The target was a TerB family tellurite resistance protein from an Anaerolineales bacterium.

Target sequence: MKNPTVVRVTTLSVLTSLVDGQATADELDIMSREISSVFGVAEEEVRGFAQKLTDVYQKKNIAANPVALVKQGQSALGALSGRDRTKTMEIARKVANSGGLEVSEATFLDNLAQYVSRYRR

Starting binder sequence: MSEEEIKEKVKELEEEFKELAKELPNPDLLDFLLDFIKVEMEIDGDNSPEAYKEALEDAIIILEYFVS

This is the structural model for those sequences.
């Protein structure tokens, strides 16, 4: 994976999938398909990177650290254009909705949406 | 592992990170990795050599994916 925009977009979807402690296969499928479609990158390349990030974050147990989840999410969004941030948030909401939206996922995404609305180019 | 052994391992990991980072195709990928390290260290709530060692180990796993 060598596209920095796709790296950051994928990172946010992975963090979203991990808010409840474990990413599901359905969430992985949805983020891989959506990111591939929106950014024109091979679905397998997105899937491979998303799985690697999931493995790293799960080993560190990031889900137990809500502050770290939000900080990683803010960092991922910070270098994106406003348009790419909007697309990123839309994809992350689709990932969150795939198994029914949990309160923790909604709270996480709302915090990041507020960050995006305040952070201008 | 003793504190001295951890610091020696950190030095080795920093050298490995620096050598691999020379092959990054885009400087924003380095910025991503540096931010990743910073946040991972904050998970432990300190700046200990052990926290830094673990953050470097994880960052190198991702960095290898970027340069492979």
């Amino acid at each position: 994976m060598k596209n920095p925009t796709v790296v950051r977009v994928t990172t946010l979807s992975v963090l979203t999938s991990l808010v409840d402690g474990q990413a599901t296969a359905d969430e992985l499928d949805i983020m891989s398909r959506e990111i591939s479609s929106v950014f024109g990158v091979a679905e397998e390349e997105v899937r491979g990177f998303a799985q690697k990030l999931t493995d790293v974050y799960q080993k560190k147990n990031i889900a137990a650290n809500p502050v770290a989840l939000v900080k990683q999410g803010q960092s991922a969004l910070g270098a994106l254009s406003g348009r790419d941030r909007t697309k990123t948030m839309e994809i992350a909401r689709k990932v969150a909705n795939s198994g029914g939206l949990e309160v923790s996922e909604a709270t996480f995404l709302d915090n990041l949406a507020q960050y995006v609305s305040r952070y201008r180019r | 592992m003793s504190e001295e052994e951890i610091k020696e391992k950190v030095k080795e990991l920093e050298e490995e990170f620096k050598e691999l980072a020379k092959e990054l195709p885009n400087p924003d990928l380095l910025d991503f990795l540096l931010d990743f390290i910073k946040v991972e260290m904050e998970i432990d709530g300190d700046n200990s050599p052990e926290a830094y060692k673990e953050a470097l180990e994880d960052a190198i796993i991702i960095l290898e994916y970027f340069v492979s």

All structures and outcomes below were computed rather than measured, and remain unverified predictions.

## Variant 1: F32L/V39Q

Variant F32L/V39Q was annotated as sharply lowering predicted affinity. In the binder's second helix, F32 had rested against target V7, R8 and T11, and V39 against target A68, K71 and Q72. The mutant could not be placed reliably on the target, so its contacts were unknown. Shrinking one hydrophobic side chain and making another polar may have undermined both patches, but neither mutation was tested alone. The starting design remained the parent sequence.

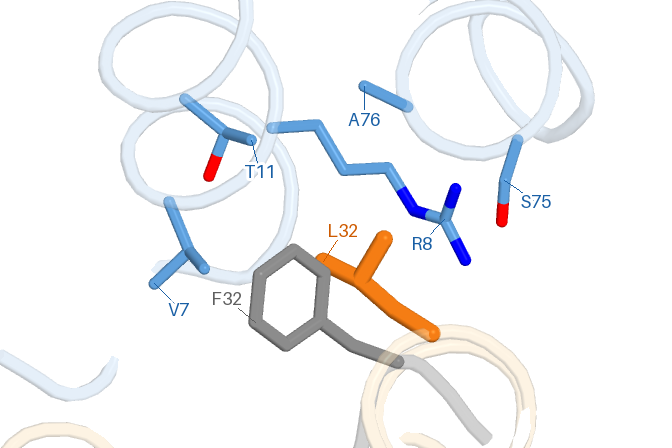
F32L beside target V7, R8 and T11, with the old side chain in gray, the new one in orange and target residues in blue. Here and below, any dashes link polar atoms that lie close in one sampled model; some don't hold up in repeat predictions, and the text doesn't count them.

## Variant 2: E50A

E50A was worth a look, because it improved predicted binding. Neither glutamate nor alanine at this third-helix position made a lasting target contact. Elsewhere, binder D58 gained a salt bridge to target K60 and binder I61 met target V56, while binder F32, D35 and F36 lost touch with target T11, S75 and V56, respectively. These indirect changes did not clearly explain the gain. E50A was carried forward.

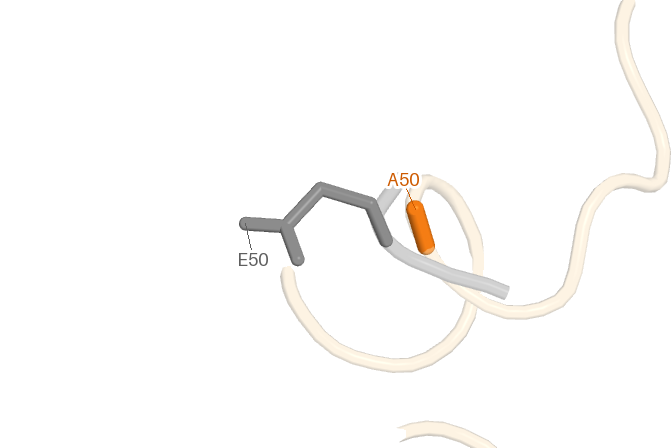
E50A, with no target residue near enough to draw.

## Variant 3: N26Y

LOG variant=N26Y outcome: binder predicted to be looser than the parent sequence. N26, in the loop before the binder's second helix, had leaned on target P4, whereas tyrosine found no steady partner. Binder P25 and L29 also came away from target K2, and binder F32 left target V7 while gaining T11 and S75. A bulky ring may have fitted poorly where this loop met the target's N-terminus. The mutation was dropped.

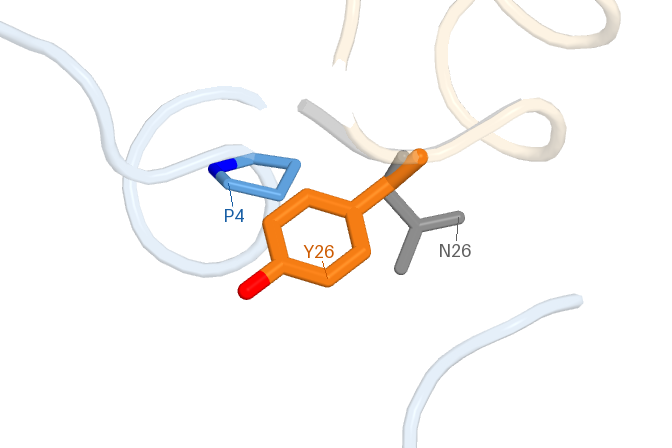
N26Y near target P4, with the old binder overlaid on the new pose.

## Variant 4: L29N

Versus the parent sequence, the L29N variant was predicted to be the weaker binder. The second-helix leucine had covered target K2, P4 and V7. Asparagine kept P4 and hydrogen-bonded to target R8, but the binder shifted, and its N26 and D28 lost contact with P4. The new polar bond apparently did not make up for leucine's broader nonpolar packing. L29 was retained.

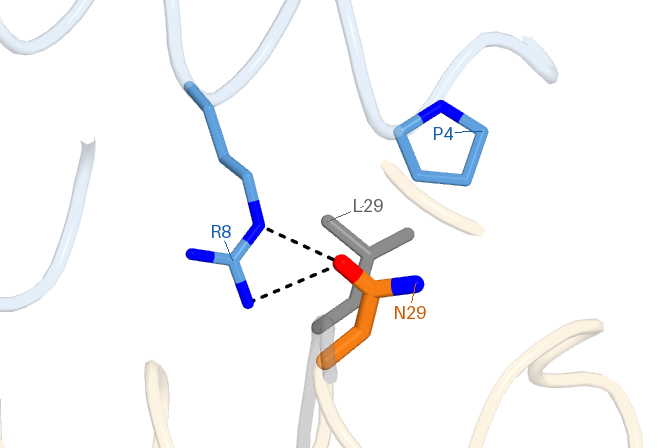
L29N with target P4 and R8, the old binder superimposed on the new pose.

## Variant 5: N26M

Variant N26M was annotated as affinity-lowering in the prediction. Like tyrosine, methionine lost this loop position's contact with target P4 and made no replacement. The binder moved, its P25 and L29 leaving target K2 as its D31 formed a salt bridge with target R8. Similar results from a ring and a flexible chain suggested that the compact, polar asparagine suited the loop better than larger, more hydrophobic residues. N26 stayed.

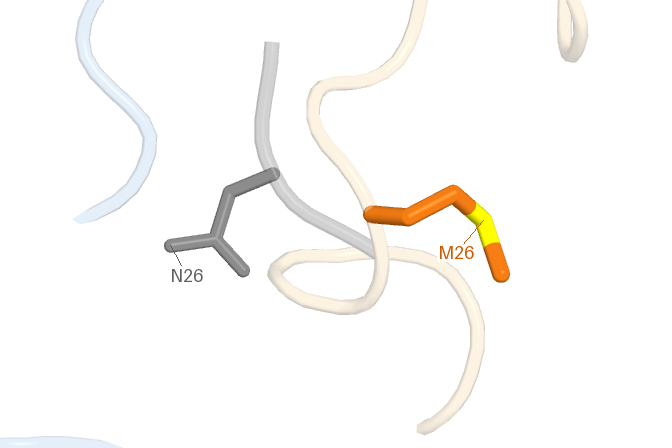
N26M, with the old binder laid over the new pose and no target residue within drawing range.

## Variant 6: D28K/I61E

D28K/I61E merited a look, because it strengthened modelled binding. In the binder's second helix, K28 touched target P4 just as D28 had. In the third helix, I61 had contacted only target V56, whereas E61 kept that contact, lay along target K52 and formed salt bridges with K52 and K59. Binder N26 also gained a hydrogen bond to the backbone of target K2, and binder I43 reached target K71.

Glutamate plausibly suited this site because its methylene groups could cover the valine while its carboxylate paired with the lysines. However, no variant separated its contribution from that of D28K. Both mutations joined E50A in the parent sequence.

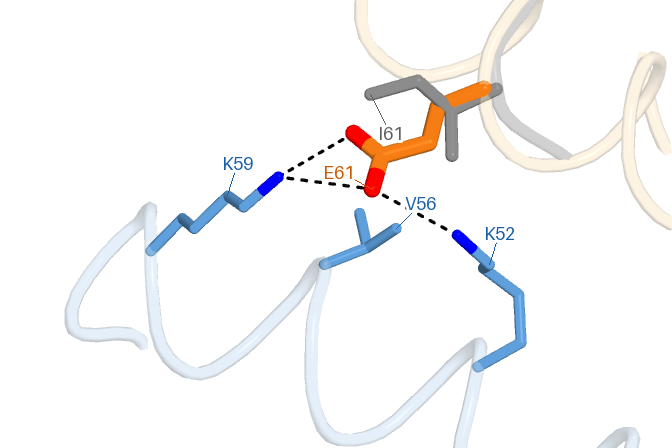
I61E among target K52, V56 and K59.

## Variant 7: V10A/E15K

LOG variant=V10A/E15K outcome: binding predicted to be on par with the parent sequence. Both positions lay in the binder's first helix, and neither engaged the target before or after mutation. That probably explained why a smaller side chain and a charge reversal together made little difference. Neither was kept.

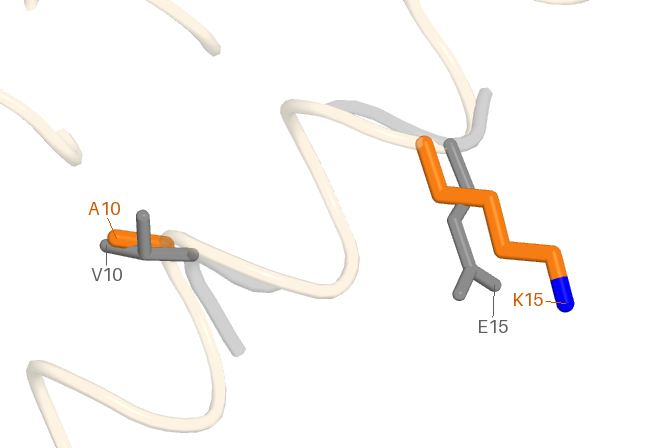
V10A and E15K, with no target residue close enough to show.

## Variant 8: D58E

Versus the parent sequence, the D58E variant was expected to bind about equally well. Either acid at this third-helix position touched target V56 and formed a salt bridge with target K60. The longer glutamate also packed against K60, while binder E40 ceased to do so. With the charge pairing preserved, the extra length seemed to matter little. D58 was retained.

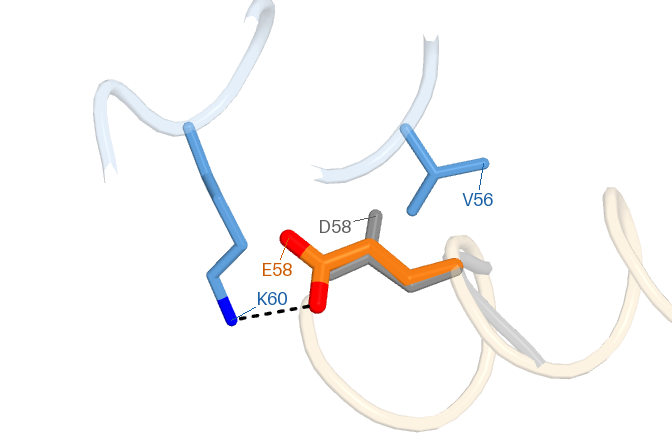
D58E next to target V56 and K60.

## Variant 9: E40V

Variant E40V was annotated as causing a large drop in predicted affinity. E40, in the binder's second helix, had both packed against target K60 and formed a salt bridge with it, and valine kept only the packing. New salt bridges from binder E54 to target K60 and from binder D58 to target K59 did not compensate. This pointed to a need for negative charge at position 40, although the hydrogen bond from binder N26 to target K2 also disappeared. The mutation was discarded.

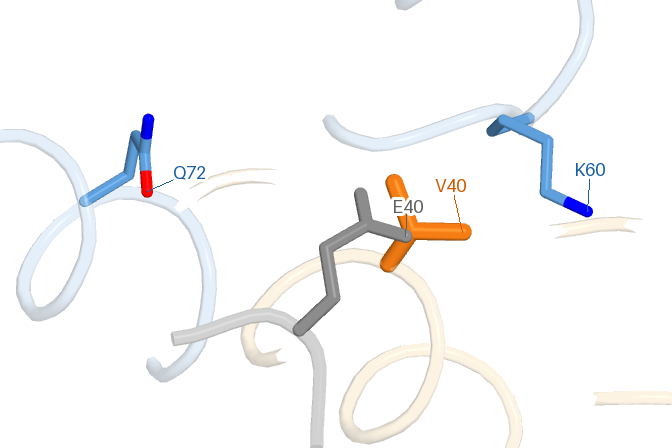
E40V with target K60 and Q72.

## Variant 10: D35W/E40H

D35W/E40H was worth a look, because it severely impaired computed binding. In the binder's second helix, tryptophan exchanged the D35 salt bridge to target R8 for packing and a hydrogen bond with target S75. H40 still touched target K60 but formed no salt bridge. Binder D58 lost its own bridge to K60 as binder E54 gained one, and binder N26 lost its bond to target K2.

The result resembled E40V, consistent with a cost for removing that acid, but the share due to D35W was unresolved. The parent sequence was unchanged.

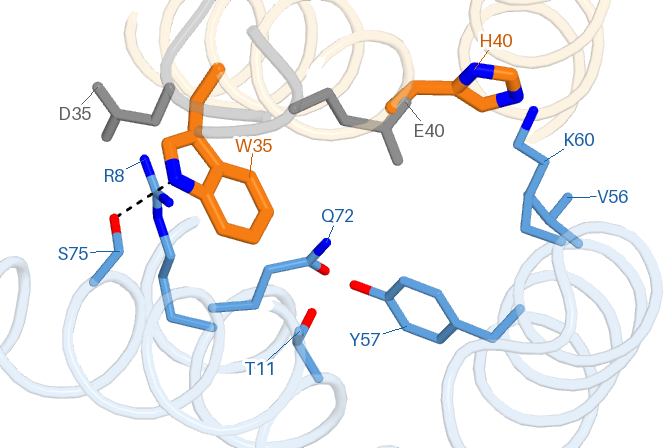
D35W and E40H amid target residues including R8, K60 and S75.

## Variant 11: I6V

LOG variant=I6V outcome: modelled binding about level with the parent sequence. Neither isoleucine nor valine at this first-helix position held a target contact, so trimming one carbon presumably left the interface undisturbed. I6V was not carried forward.

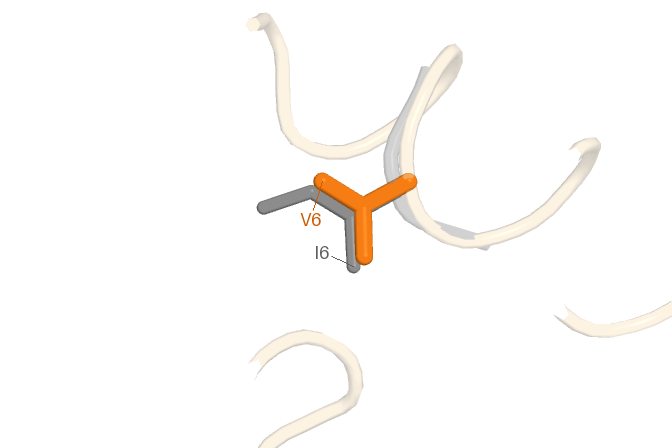
I6V, with no target residue near enough to appear.

## Variant 12: D35E

Versus the parent sequence, the D35E variant was predicted to be a comparable binder. Glutamate reproduced the salt bridge that aspartate had made from the second helix to target R8. The long, flexible arginine could probably accommodate either acid. D35 stayed in place.

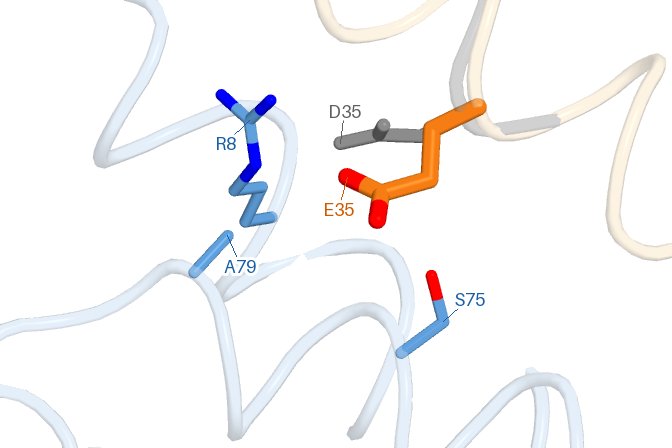
D35E alongside target R8, S75 and A79.

## Variant 13: F66K

Variant F66K was annotated as strongly affinity-lowering in the model. F66, near the end of the binder's third helix, had nestled against target V7 and F49, while lysine made no steady contact. The binder shifted, losing the links from its N26, F32 and D35 to target K2, F49 and R8, respectively. Its K28 now reached target R8 and A79, and its F32 met target T11. The ring had likely anchored the binder on a hydrophobic patch ill-suited to a charged group. F66 was retained.

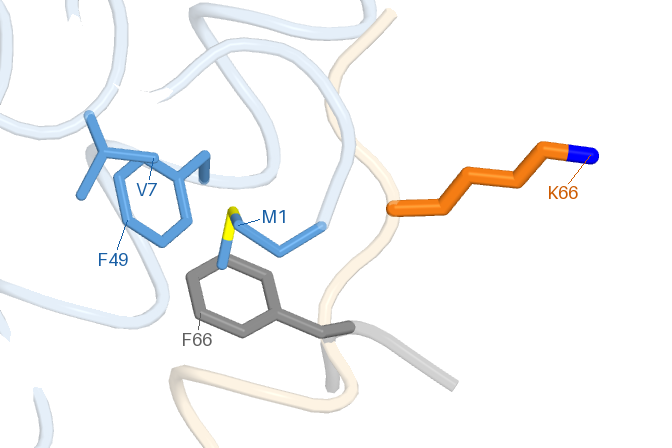
F66K with target M1, V7 and F49.

## Variant 14: F36L

F36L deserved a look, because it left predicted binding essentially unmoved. Leucine sat against target Y57 from the binder's second helix, as phenylalanine had, so this contact did not appear to require an aromatic ring. The parent sequence kept F36.

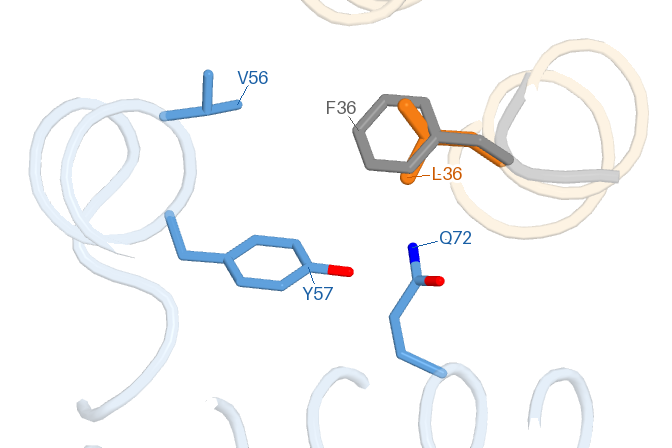
F36L near target V56, Y57 and Q72.

## Variant 15: N26G/K28D

LOG variant=N26G/K28D outcome: binder predicted to be far looser than the parent sequence. Glycine in the loop lost the hydrogen bond to the backbone of target K2. Second-helix residue 28 left target P4 and instead bonded to target R8 through its backbone. The binder repositioned, with its F32 moving from target V7 and R8 to T11, S75 and A76.

Losing asparagine may have released the loop, in line with N26Y and N26M, but the return to D28 could also have contributed. Neither mutation was adopted.

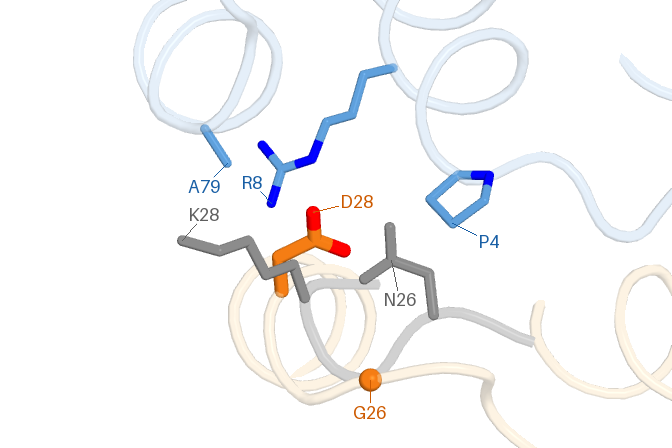
N26G and K28D with target P4, R8 and A79, the old binder overlaid on the new pose.

## Variant 16: F36H/I43D

Versus the parent sequence, the F36H/I43D variant was computed to bind about as well. In the binder's second helix, H36 kept the packing against target Y57, added a hydrogen bond to it and reached target Q72. D43 preserved isoleucine's contact with target A68, lost K71 and hydrogen-bonded to target N65. Binder I62 also met target L53, while binder E40 stopped packing against target K60. New polar bonds may have offset the reduced hydrophobic surface. The pair was not carried forward.

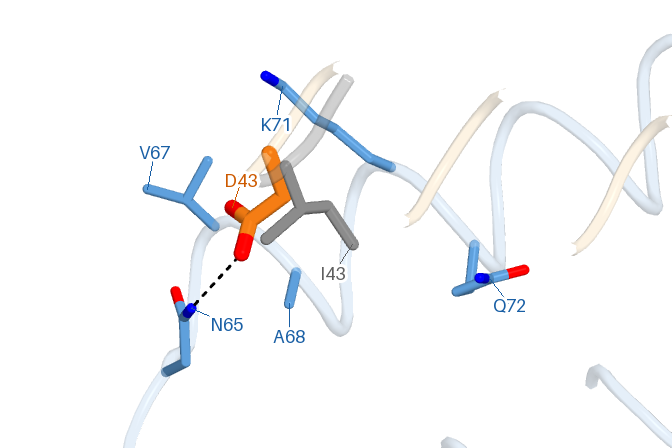
I43D surrounded by target residues including N65, A68 and K71.

## Best design

The best design was variant 6, which carried D28K/E50A/I61E. It was predicted to bind better than the starting design, and its interface was modelled with confidence.

Final binder sequence: MSEEEIKEKVKELEEEFKELAKELPNPKLLDFLLDFIKVEMEIDGDNSPAAYKEALEDAIEILEYFVS

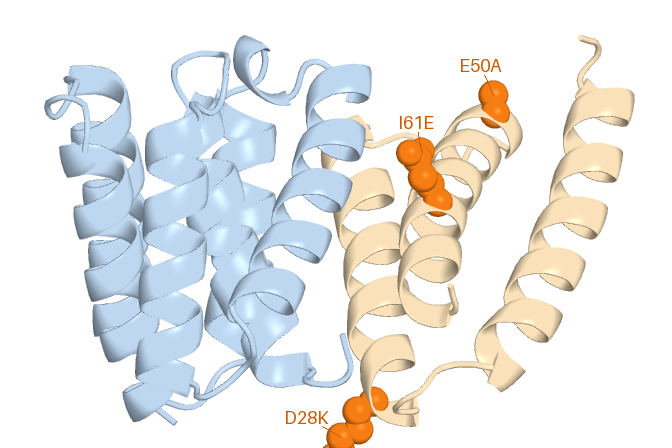
The whole final complex, with the target in pale blue, the binder in pale orange and side chains that differ from the start as orange spheres.

## What the target wanted from a binder

The predictions favored hydrophobic packing on the target's N-terminal region and F49. Binder L29 covered target K2 and P4, binder F32 and F66 shared target V7 and F49, and binder Y65, never mutated, packed against F49 and bonded to its backbone. Asparagine was preferred at binder position 26, where it could bond to the backbone of target K2.

They also favored acids facing the target's basic residues: binder E40 and D58 at K60, E61 at K52 and K59, and D35 at R8. Either acid served at positions 35 and 58, and at position 40 the salt bridge appeared to matter more than packing. E61 was favored together with K28, and A50 helped without a direct contact. Position 36 accepted leucine, or histidine alongside D43, and the first-helix mutations made little difference.

The predictions argued against replacing N26, removing the charge of E40, putting polar or charged residues in place of L29 or F66, and combining F32L with V39Q. New contacts elsewhere did not rescue variants that pulled the binder's loop away from target K2.